# Shaping a nanobody against a TIGR00266 family protein

The target is a TIGR00266 family protein from Gammaproteobacteria, possibly a single domain of it. The site combines several strands with their neighbouring loops.

Target: MAATFTLIGTIEPFLHCNLKQGDRVHCESNAMVMMESNLELKGQMRGGFMQSMLRRFATGESIFQQQIEAVRGEGDCLLAPTLDGDLQVLEIGANQYMLSDGAFVACHDTVEIRANVQSNIGGALFGSTGGFVIMQTQGHGQVVVSGFGSLFEIEVTPDKDVTIDNGHVVCWDSRLNYSASLATGQRQGFLGNIVNSMTSGEGVVLRFSGQGKVVLCSRNRNTYQGWIQSLLGSNSGGRDSGRSLGDFL

Starting nanobody: QVQLVESGGGLVQAGGSLRLSCAASGFTLDDGAAHWYRQAPGKEREWVAAIFLDSGRTHYADSVKGRFTISRDNAKNTVYLQMNSLKPEDTAVYYCNVLVNRKDGRTDQYWGQGTQVTVSA

Here is the predicted structure of the unmutated complex.
């Protein structure tokens, strides 16, 4: 039997997992809030750091860092994402999803999630190594995703394409066509040099066409992080100190 | 033309064996995953087994673990389901499903037409 996932709470819920002996749940690093003594957390933080990891994936690489296993009988655990926000359970099987970076919280061990790195898009738009990274689901079971703020589903249809700020996209139906580009109104030359040298994904939009669902979140993590850094008055793009507020989150 | 064609179904006595095949044409089984699903009369389609085409790792539904084996042959561009120790409750239409990862990040999904498996008591 697969582990049972239940959302607990209405605002900023927990993910509750009930595991029978031998059940396994894959989860993101630092998601575990509580687990009963029958369960065991396996795996390590990449690089030995407690902070957010810089992810460098090859296409096809598994994204799983940790798992929880019921080794001594049935047990419960609570998981939560790093950022304030909401959770959604996705059914995987006949439907498959692409997940934005940071959306993954947990899944059944019958699901695999692999990185897909779009180096030709990422280098041009994000100005960083590793390219534009999305995650692809495969297999069968449930995946739990999170978004900053509240979550909302929209339907893309053949006669109704949509354009969405990249920072607000949580996941989408893997059969949708998508393309990435710069938002015209956000980069008309005033801050172009600063944006190109200092931002990750800021001003990028995704255009979706075809038939399928897209899940949005109401808050943009990168914009929020930038606002926090501006309040501290110490943002030099990380050149001199080698550290920024993002290094501690 | 892109197609998945299942074959190998039929009538078999309980305790017997069958081997289903799912032959792909118009695309290569090299990156992604292949699945078998089944649907018994009056029931919802259920997942049976999966094989990840790059790693070869397999997963099975509890109801078939130890009896069924999913495999692939890259030279023949074909996925197999070896079904042993068949039970009457294994009677269903069996469907092949293949997910193909494209370089642009999309996942294409293909289904076969299904093949009937009937297990008599």
């Amino acid at each position: 039997m697969a582990a049972t996932f239940t959302l607990i709470g209405t605002i900023e819920p927990f993910l509750h997992c009930n595991l029978k002996q031998g059940d396994r749940v894959h989860c993101e690093s630092n998601a575990m809030v509580m687990m009963e003594s029958n369960l065991e957390l396996k795996g390590q933080m990449r690089g030995g750091f407690m902070q957010s990891m810089l992810r460098r994936f090859a296409t096809g690489e598994s994204i799983f860092q940790q798992q929880i296993e019921a080794v001594r009988g049935e047990g419960d655990c609570l998981l939560a994402p790093t950022l304030d926000g909401d959770l959604q359970v996705l059914e995987i099987g006949a439907n498959q999803y692409m997940l934005s970076d940071g959306a993954f919280v947990a899944c059944h061990d019958t699901v695999e999630i692999r990185a897909n790195v779009q180096s030709n898009i990422g280098g041009a738009l994000f100005g960083s190594t590793g390219g534009f990274v999305i995650m692809q689901t495969q297999g069968h079971g449930q995946v739990v995703v999170s978004g900053f703020g509240s979550l909302f589903e929209i339907e893309v249809t053949p006669d109704k394409d949509v354009t969405i700020d990249n920072g607000h996209v949580v996941c989408w139906d893997s059969r949708l066509n998508y393309s990435a580009s710069l938002a015209t109104g956000q980069r008309q030359g005033f801050l172009g040099n600063i944006v190109n040298s200092m931002t990750s994904g800021e001003g990028v939009v995704l255009r979706f066409s075809g038939q399928g669902k897209v899940v949005l979140c109401s808050r943009n993590r990168n914009t929020y992080q930038g606002w926090i850094q501006s309040l501290l008055g110490s943002n030099s793009g990380g050149r001199d100190s080698g550290r920024s507020l993002g290094d501690f989150l | 033309q892109v197609q998945l064609v299942e074959s190998g179904g039929g009538l078999v006595q309980a305790g017997g064996s069958l081997r289903l095949s799912c032959a792909a044409s118009g695309f290569t089984l090299d990156d992604g995953a292949a699945h078998w699903y089944r649907q018994a009369p009056g029931k919802e389609r259920e997942w049976v087994a999966a094989i990840f085409l790059d790693s070869g790792r397999t997963h099975y539904a509890d109801s078939v673990k130890g009896r069924f084996t999913i495999s692939r042959d890259n030279a023949k561009n074909t996925v197999y389901l070896q079904m042993n120790s068949l039970k009457p409750e294994d009677t269903a239409v069996y469907y092949c499903n293949v997910l193909v990862n494209r370089k642009d990040g999309r996942t294409d999904q293909y289904w076969g037409q299904g093949t009937q498996v009937t297990v008599s008591a």

Residues are numbered sequentially along each chain, not by an antibody scheme. The site includes target strand residues Glu112, Arg114, Gln136, Gln138 and Tyr178, and loop residues Gln96, Gly139 and Ser174. All structures and binding effects here are computed estimates, not measurements.

Each step changes one binder residue in the running best, initially the starting nanobody.

## Step 1

Problem: Is the Thr107Tyr variant going to bind the target worse?

Solution: Yes, it is predicted to. In CDR3, Thr107 hydrogen-bonds to target Gln136 and pairs backbone to backbone with target Ser174. Tyrosine yields no reliable pose, perhaps because its ring fits poorly here.

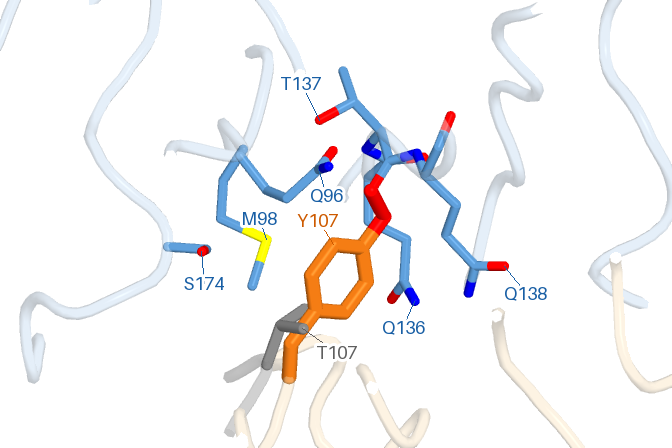
Thr107Tyr near target Gln136 and Ser174, with the old side chain gray, the new one orange and target residues blue. Dashes in these pictures mark polar contacts in a single prediction; some don't hold up in repeat predictions, and the text doesn't count them.

## Step 2

Problem: What would you expect if Arg57Phe were applied to the binder?

Solution: Expect much weaker binding, probably. Arg57 in CDR2 forms a salt bridge with target Glu112. Phenylalanine has no charge to offer, and the complex cannot be modelled confidently.

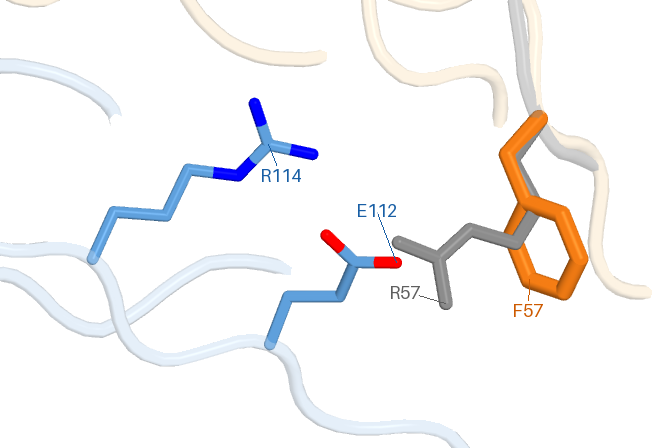
Arg57Phe laid onto the earlier pose, near target Glu112 and Arg114.

## Step 3

Problem: Does Gly105Ala damage the interface?

Solution: No, it likely benefits binding, and it joins the running best. The backbone of Gly105 in CDR3 hydrogen-bonds to target Gln136; alanine instead rests against target Ile134 and Tyr178. Burying its methyl group may outweigh losing that bond and another between binder Thr107 and target Gln136.

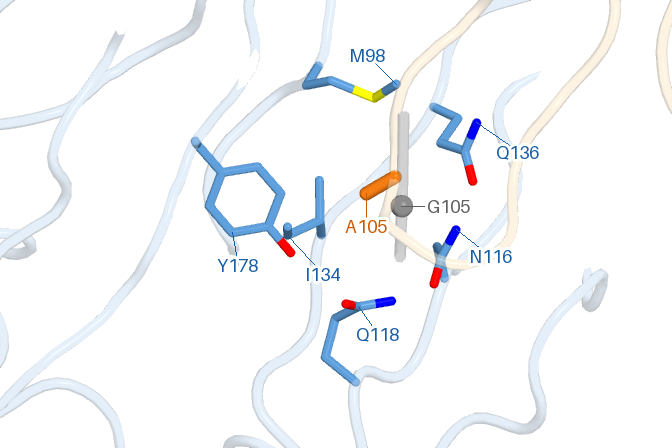
Gly105Ala near target Ile134, Gln136 and Tyr178.

## Step 4

Problem: Predict the effect of Phe52Tyr on complex formation.

Solution: Complex formation is predicted to be disfavoured. Phe52 in CDR2 lies against target Glu112, Gln138 and Gly139. Tyrosine keeps these contacts and adds a hydrogen bond to the backbone of target Thr110. That bond may not repay the cost of stripping water from the hydroxyl.

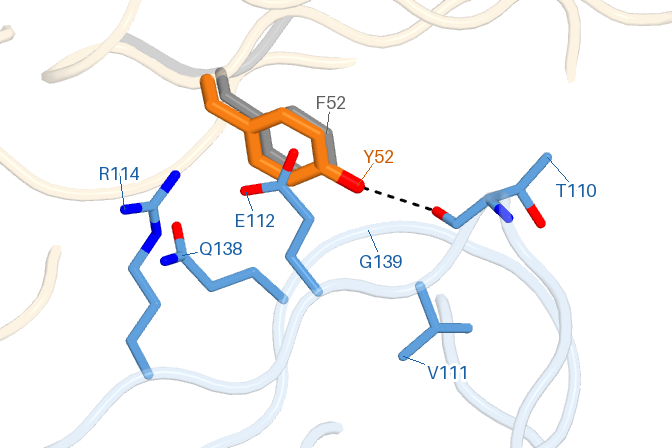
Phe52Tyr near target Thr110, Glu112, Gln138 and Gly139.

## Step 5

Problem: Is binding worse or better with Arg57Tyr?

Solution: Far worse, by prediction. The salt bridge to target Glu112 goes, and no dependable pose emerges. A hydroxyl on the ring is apparently no substitute for arginine's charge.

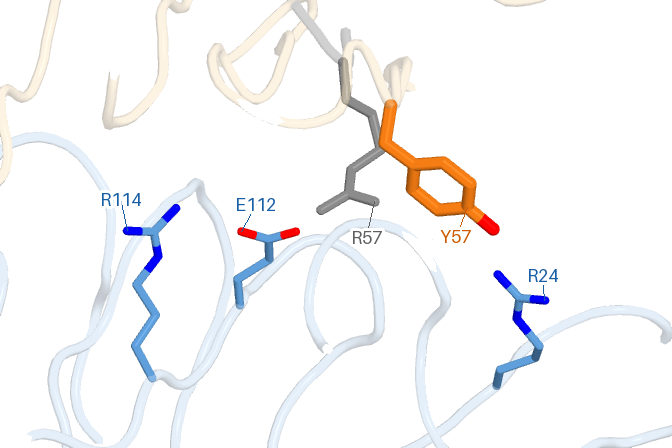
Arg57Tyr near target Glu112 and Arg114.

## Step 6

Problem: Is the Asn101Tyr variant going to bind worse?

Solution: Yes, worse binding is expected. Asn101 in CDR3 hydrogen-bonds to target Gln136 and Gln138. Tyrosine keeps only the Gln138 bond while leaning on both glutamines and target Arg114. Although binder Ala105 and Thr107 gain hydrogen bonds, this polar patch may suit a compact amide better.

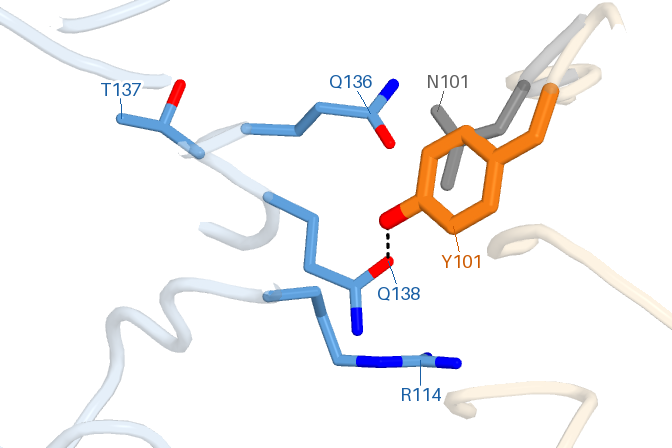
Asn101Tyr near target Arg114, Gln136 and Gln138.

## Step 7

Problem: What would you expect from His35Ala?

Solution: Expect far weaker binding, most likely. His35 in CDR1 sits against target Gly139, and with alanine the pose becomes uncertain. Glycine has no side chain, so the binder probably must supply the bulk to close this gap.

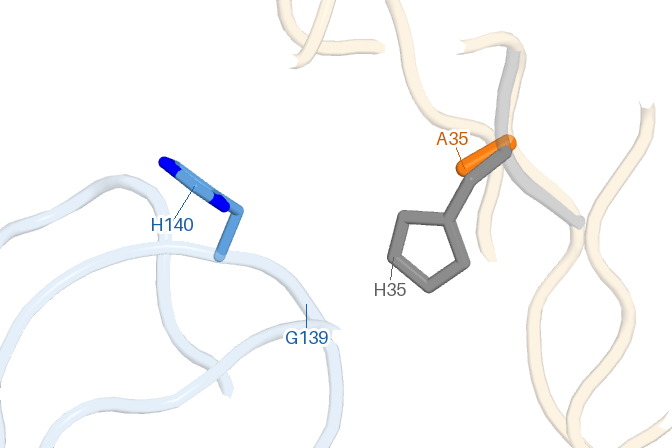
His35Ala laid onto the earlier pose, near target Gly139 and His140.

## Step 8

Problem: Does Ser55Tyr harm the interface?

Solution: Yes, binding likely suffers. Ser55 in CDR2 only grazes target Arg114. Tyrosine presses against that arginine, and binder Arg106 gains contact with target Arg175, so the contacts do not explain the loss.

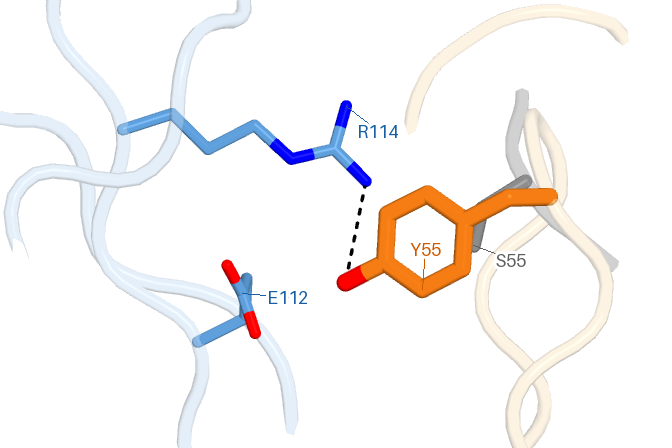
Ser55Tyr near target Glu112 and Arg114.

## Step 9

Problem: Predict the effect of Arg106Asn on complex formation.

Solution: It is predicted to be disfavoured. Arg106 in CDR3 hydrogen-bonds to target Asn177. Asparagine does too, and also touches target Tyr178 and bonds to its backbone. Other contacts appear, but binder Thr107 loses its backbone pairing with target Ser174, which may matter more.

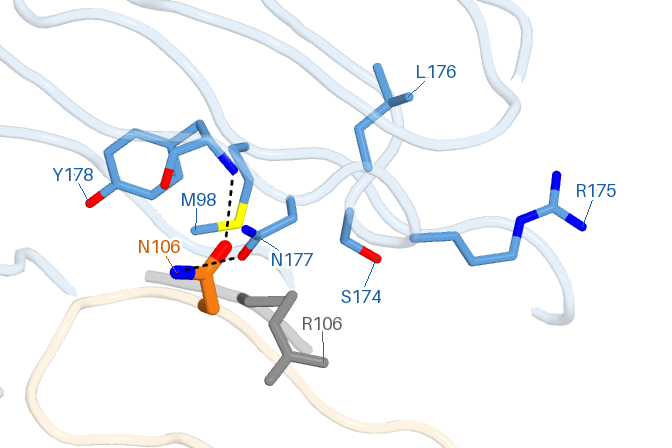
Arg106Asn near target Ser174, Asn177 and Tyr178.

## Step 10

Problem: Is binding worse or better with Ser55Ile?

Solution: Worse, as modelled. Serine's marginal contact with target Arg114 gives way to no lasting contact. Since tyrosine also fares worse, this loop position may prefer a small polar residue.

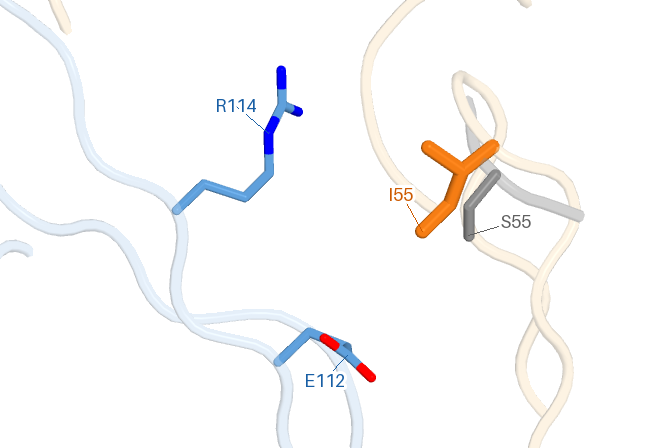
Ser55Ile near target Glu112 and Arg114.

## Step 11

Problem: Is the Ala33Val variant going to bind worse?

Solution: No, it is predicted to bind better, and the change is kept alongside Gly105Ala. Ala33 in CDR1 just brushes target Gln138, whereas valine settles against target Gly139, plausibly filling spare room. Binder Thr107 also gains a hydrogen bond to target Ser174, and binder Arg106 meets target Arg175.

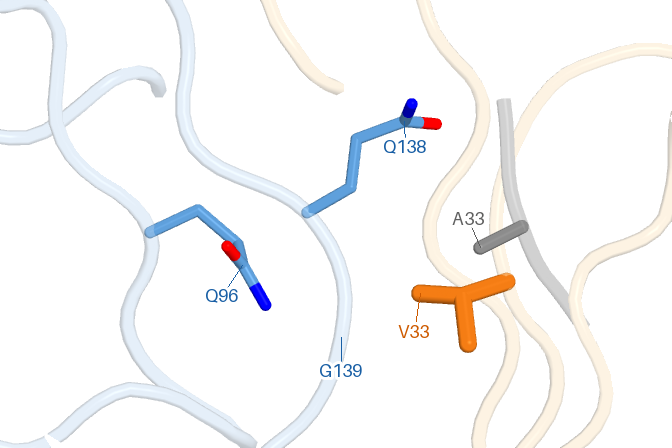
Ala33Val near target Gln138 and Gly139.

## Step 12

Problem: What would you expect from His35Tyr?

Solution: Expect roughly unchanged binding, so the running best keeps histidine. Tyrosine preserves the contact with target Gly139 and adds hydrogen bonds to its backbone and to target Gln96. Given alanine's result, a ring covering Gly139 seems to count for more than extra bonds.

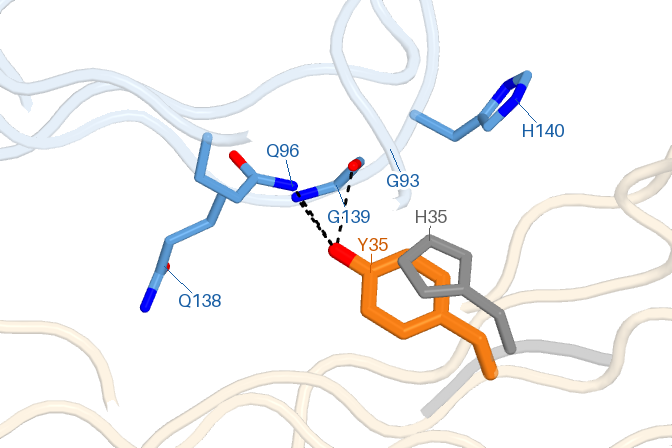
His35Tyr near target Gln96 and Gly139.

## Step 13

Problem: Does Phe52Lys damage the interface?

Solution: Yes, binding likely suffers badly. The ring over target Glu112, Gln138 and Gly139 is gone, and no trustworthy pose remains. Even with a glutamate nearby, a flexible charged chain seems unable to replace a flat nonpolar face.

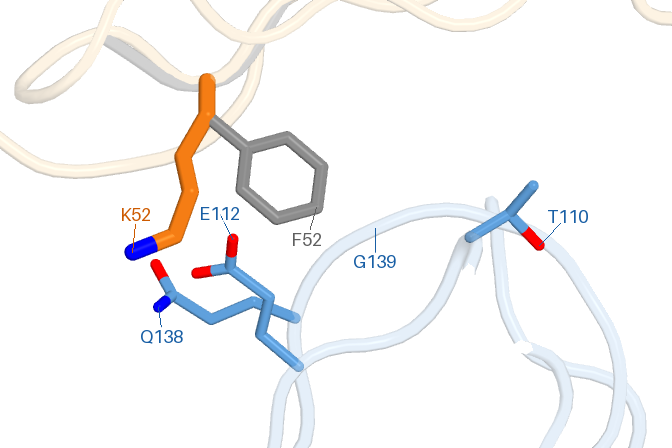
Phe52Lys laid onto the earlier pose, near target Glu112, Gln138 and Gly139.

## Step 14

Problem: Predict the effect of Phe52His on complex formation.

Solution: It is predicted to be strongly disfavoured. Histidine offers the same target patch a smaller, more polar ring, and its placement is unreliable. All three replacements are more polar than phenylalanine, suggesting that this spot wants a nonpolar ring.

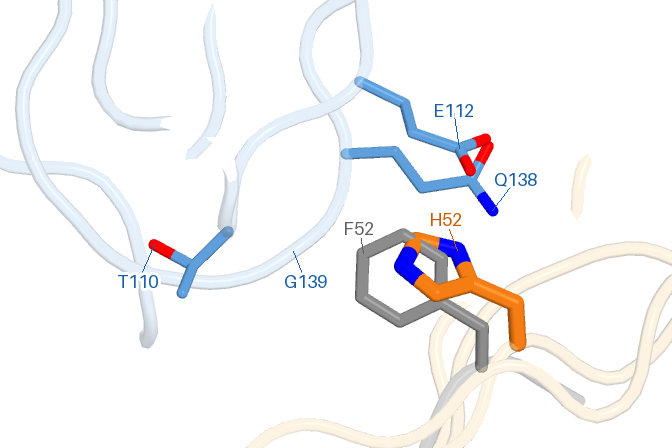
Phe52His near target Glu112, Gln138 and Gly139.

## Step 15

Problem: Is binding worse or better with Leu99Glu?

Solution: Far better, by prediction, and this becomes the running best. Leu99 in CDR3 merely rests on target Gln96. Glutamate keeps that contact, reaches target Gln138, and hydrogen-bonds to target Gln96 and the Gly139 backbone. Its carboxylate probably satisfies donors that leucine cannot.

The backbones of binder Arg102 and Lys103 also gain bonds to target Asn116. Losses include binder Asp31's salt bridge with target Arg114 and binder Asn101's bond to target Gln136.

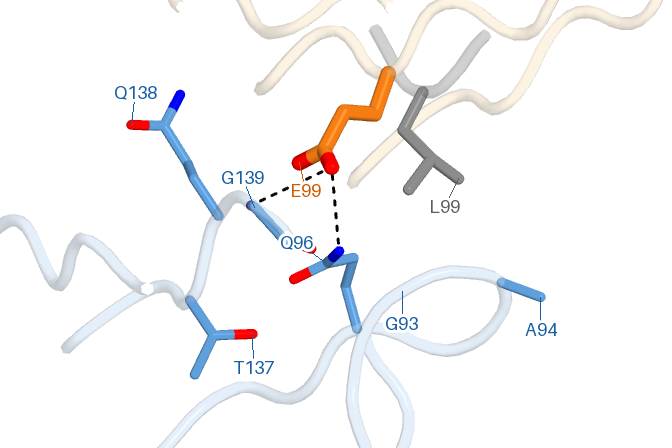
Leu99Glu near target Gln96, Gln138 and Gly139.

## Step 16

Problem: Is the Thr107Asp variant going to bind worse?

Solution: Yes, far worse binding is predicted. Thr107 touches target Gln96 and holds target Ser174 through both backbone pairing and another hydrogen bond. Aspartate makes no stable contact. Binder Asp108 picks up a bond to Ser174, but binder Val33, Asn101 and Arg102 lose contacts. Threonine may help hold the loop in shape, a role neither aspartate nor tyrosine seems to fill.

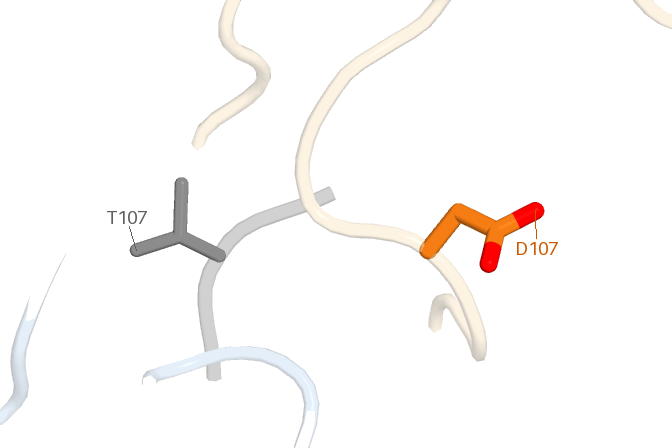
Thr107Asp, with the old binder laid onto the new pose and no target residue close enough to draw.

## What this target wants

The best design is Ala33Val+Leu99Glu+Gly105Ala. It has a confidently modelled interface and is predicted to bind far better than the start.

Final nanobody: QVQLVESGGGLVQAGGSLRLSCAASGFTLDDGVAHWYRQAPGKEREWVAAIFLDSGRTHYADSVKGRFTISRDNAKNTVYLQMNSLKPEDTAVYYCNVEVNRKDARTDQYWGQGTQVTVSA

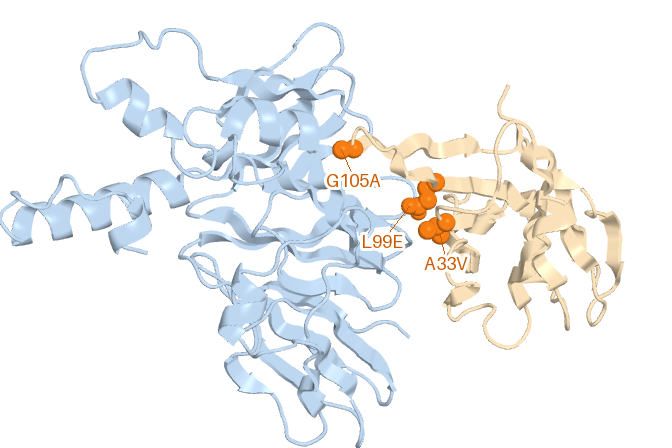
The final complex, target pale blue and binder pale orange, with the side chains that differ from the start as orange spheres.

Around target Gln96, Gln138 and Gly139, the predictions favour glutamate at binder position 99, valine at 33 and a histidine or tyrosine ring at 35. At target Glu112, they favour the nonpolar face of binder Phe52 and the positive charge of binder Arg57. Along CDR3, they favour Asn101 beside target Gln136, Ala105 against target Tyr178, Arg106 at target Asn177 and Thr107 paired with target Ser174.

They argue against removing the binder's charge at 57, adding polarity at 52, shrinking 35 to alanine, adding bulk at 55 or 101, and replacing Arg106 or Thr107 with the residues tried. Extra contacts alone do not ensure a predicted gain: the favoured changes appear to fill small gaps or match polar groups while preserving the existing anchors.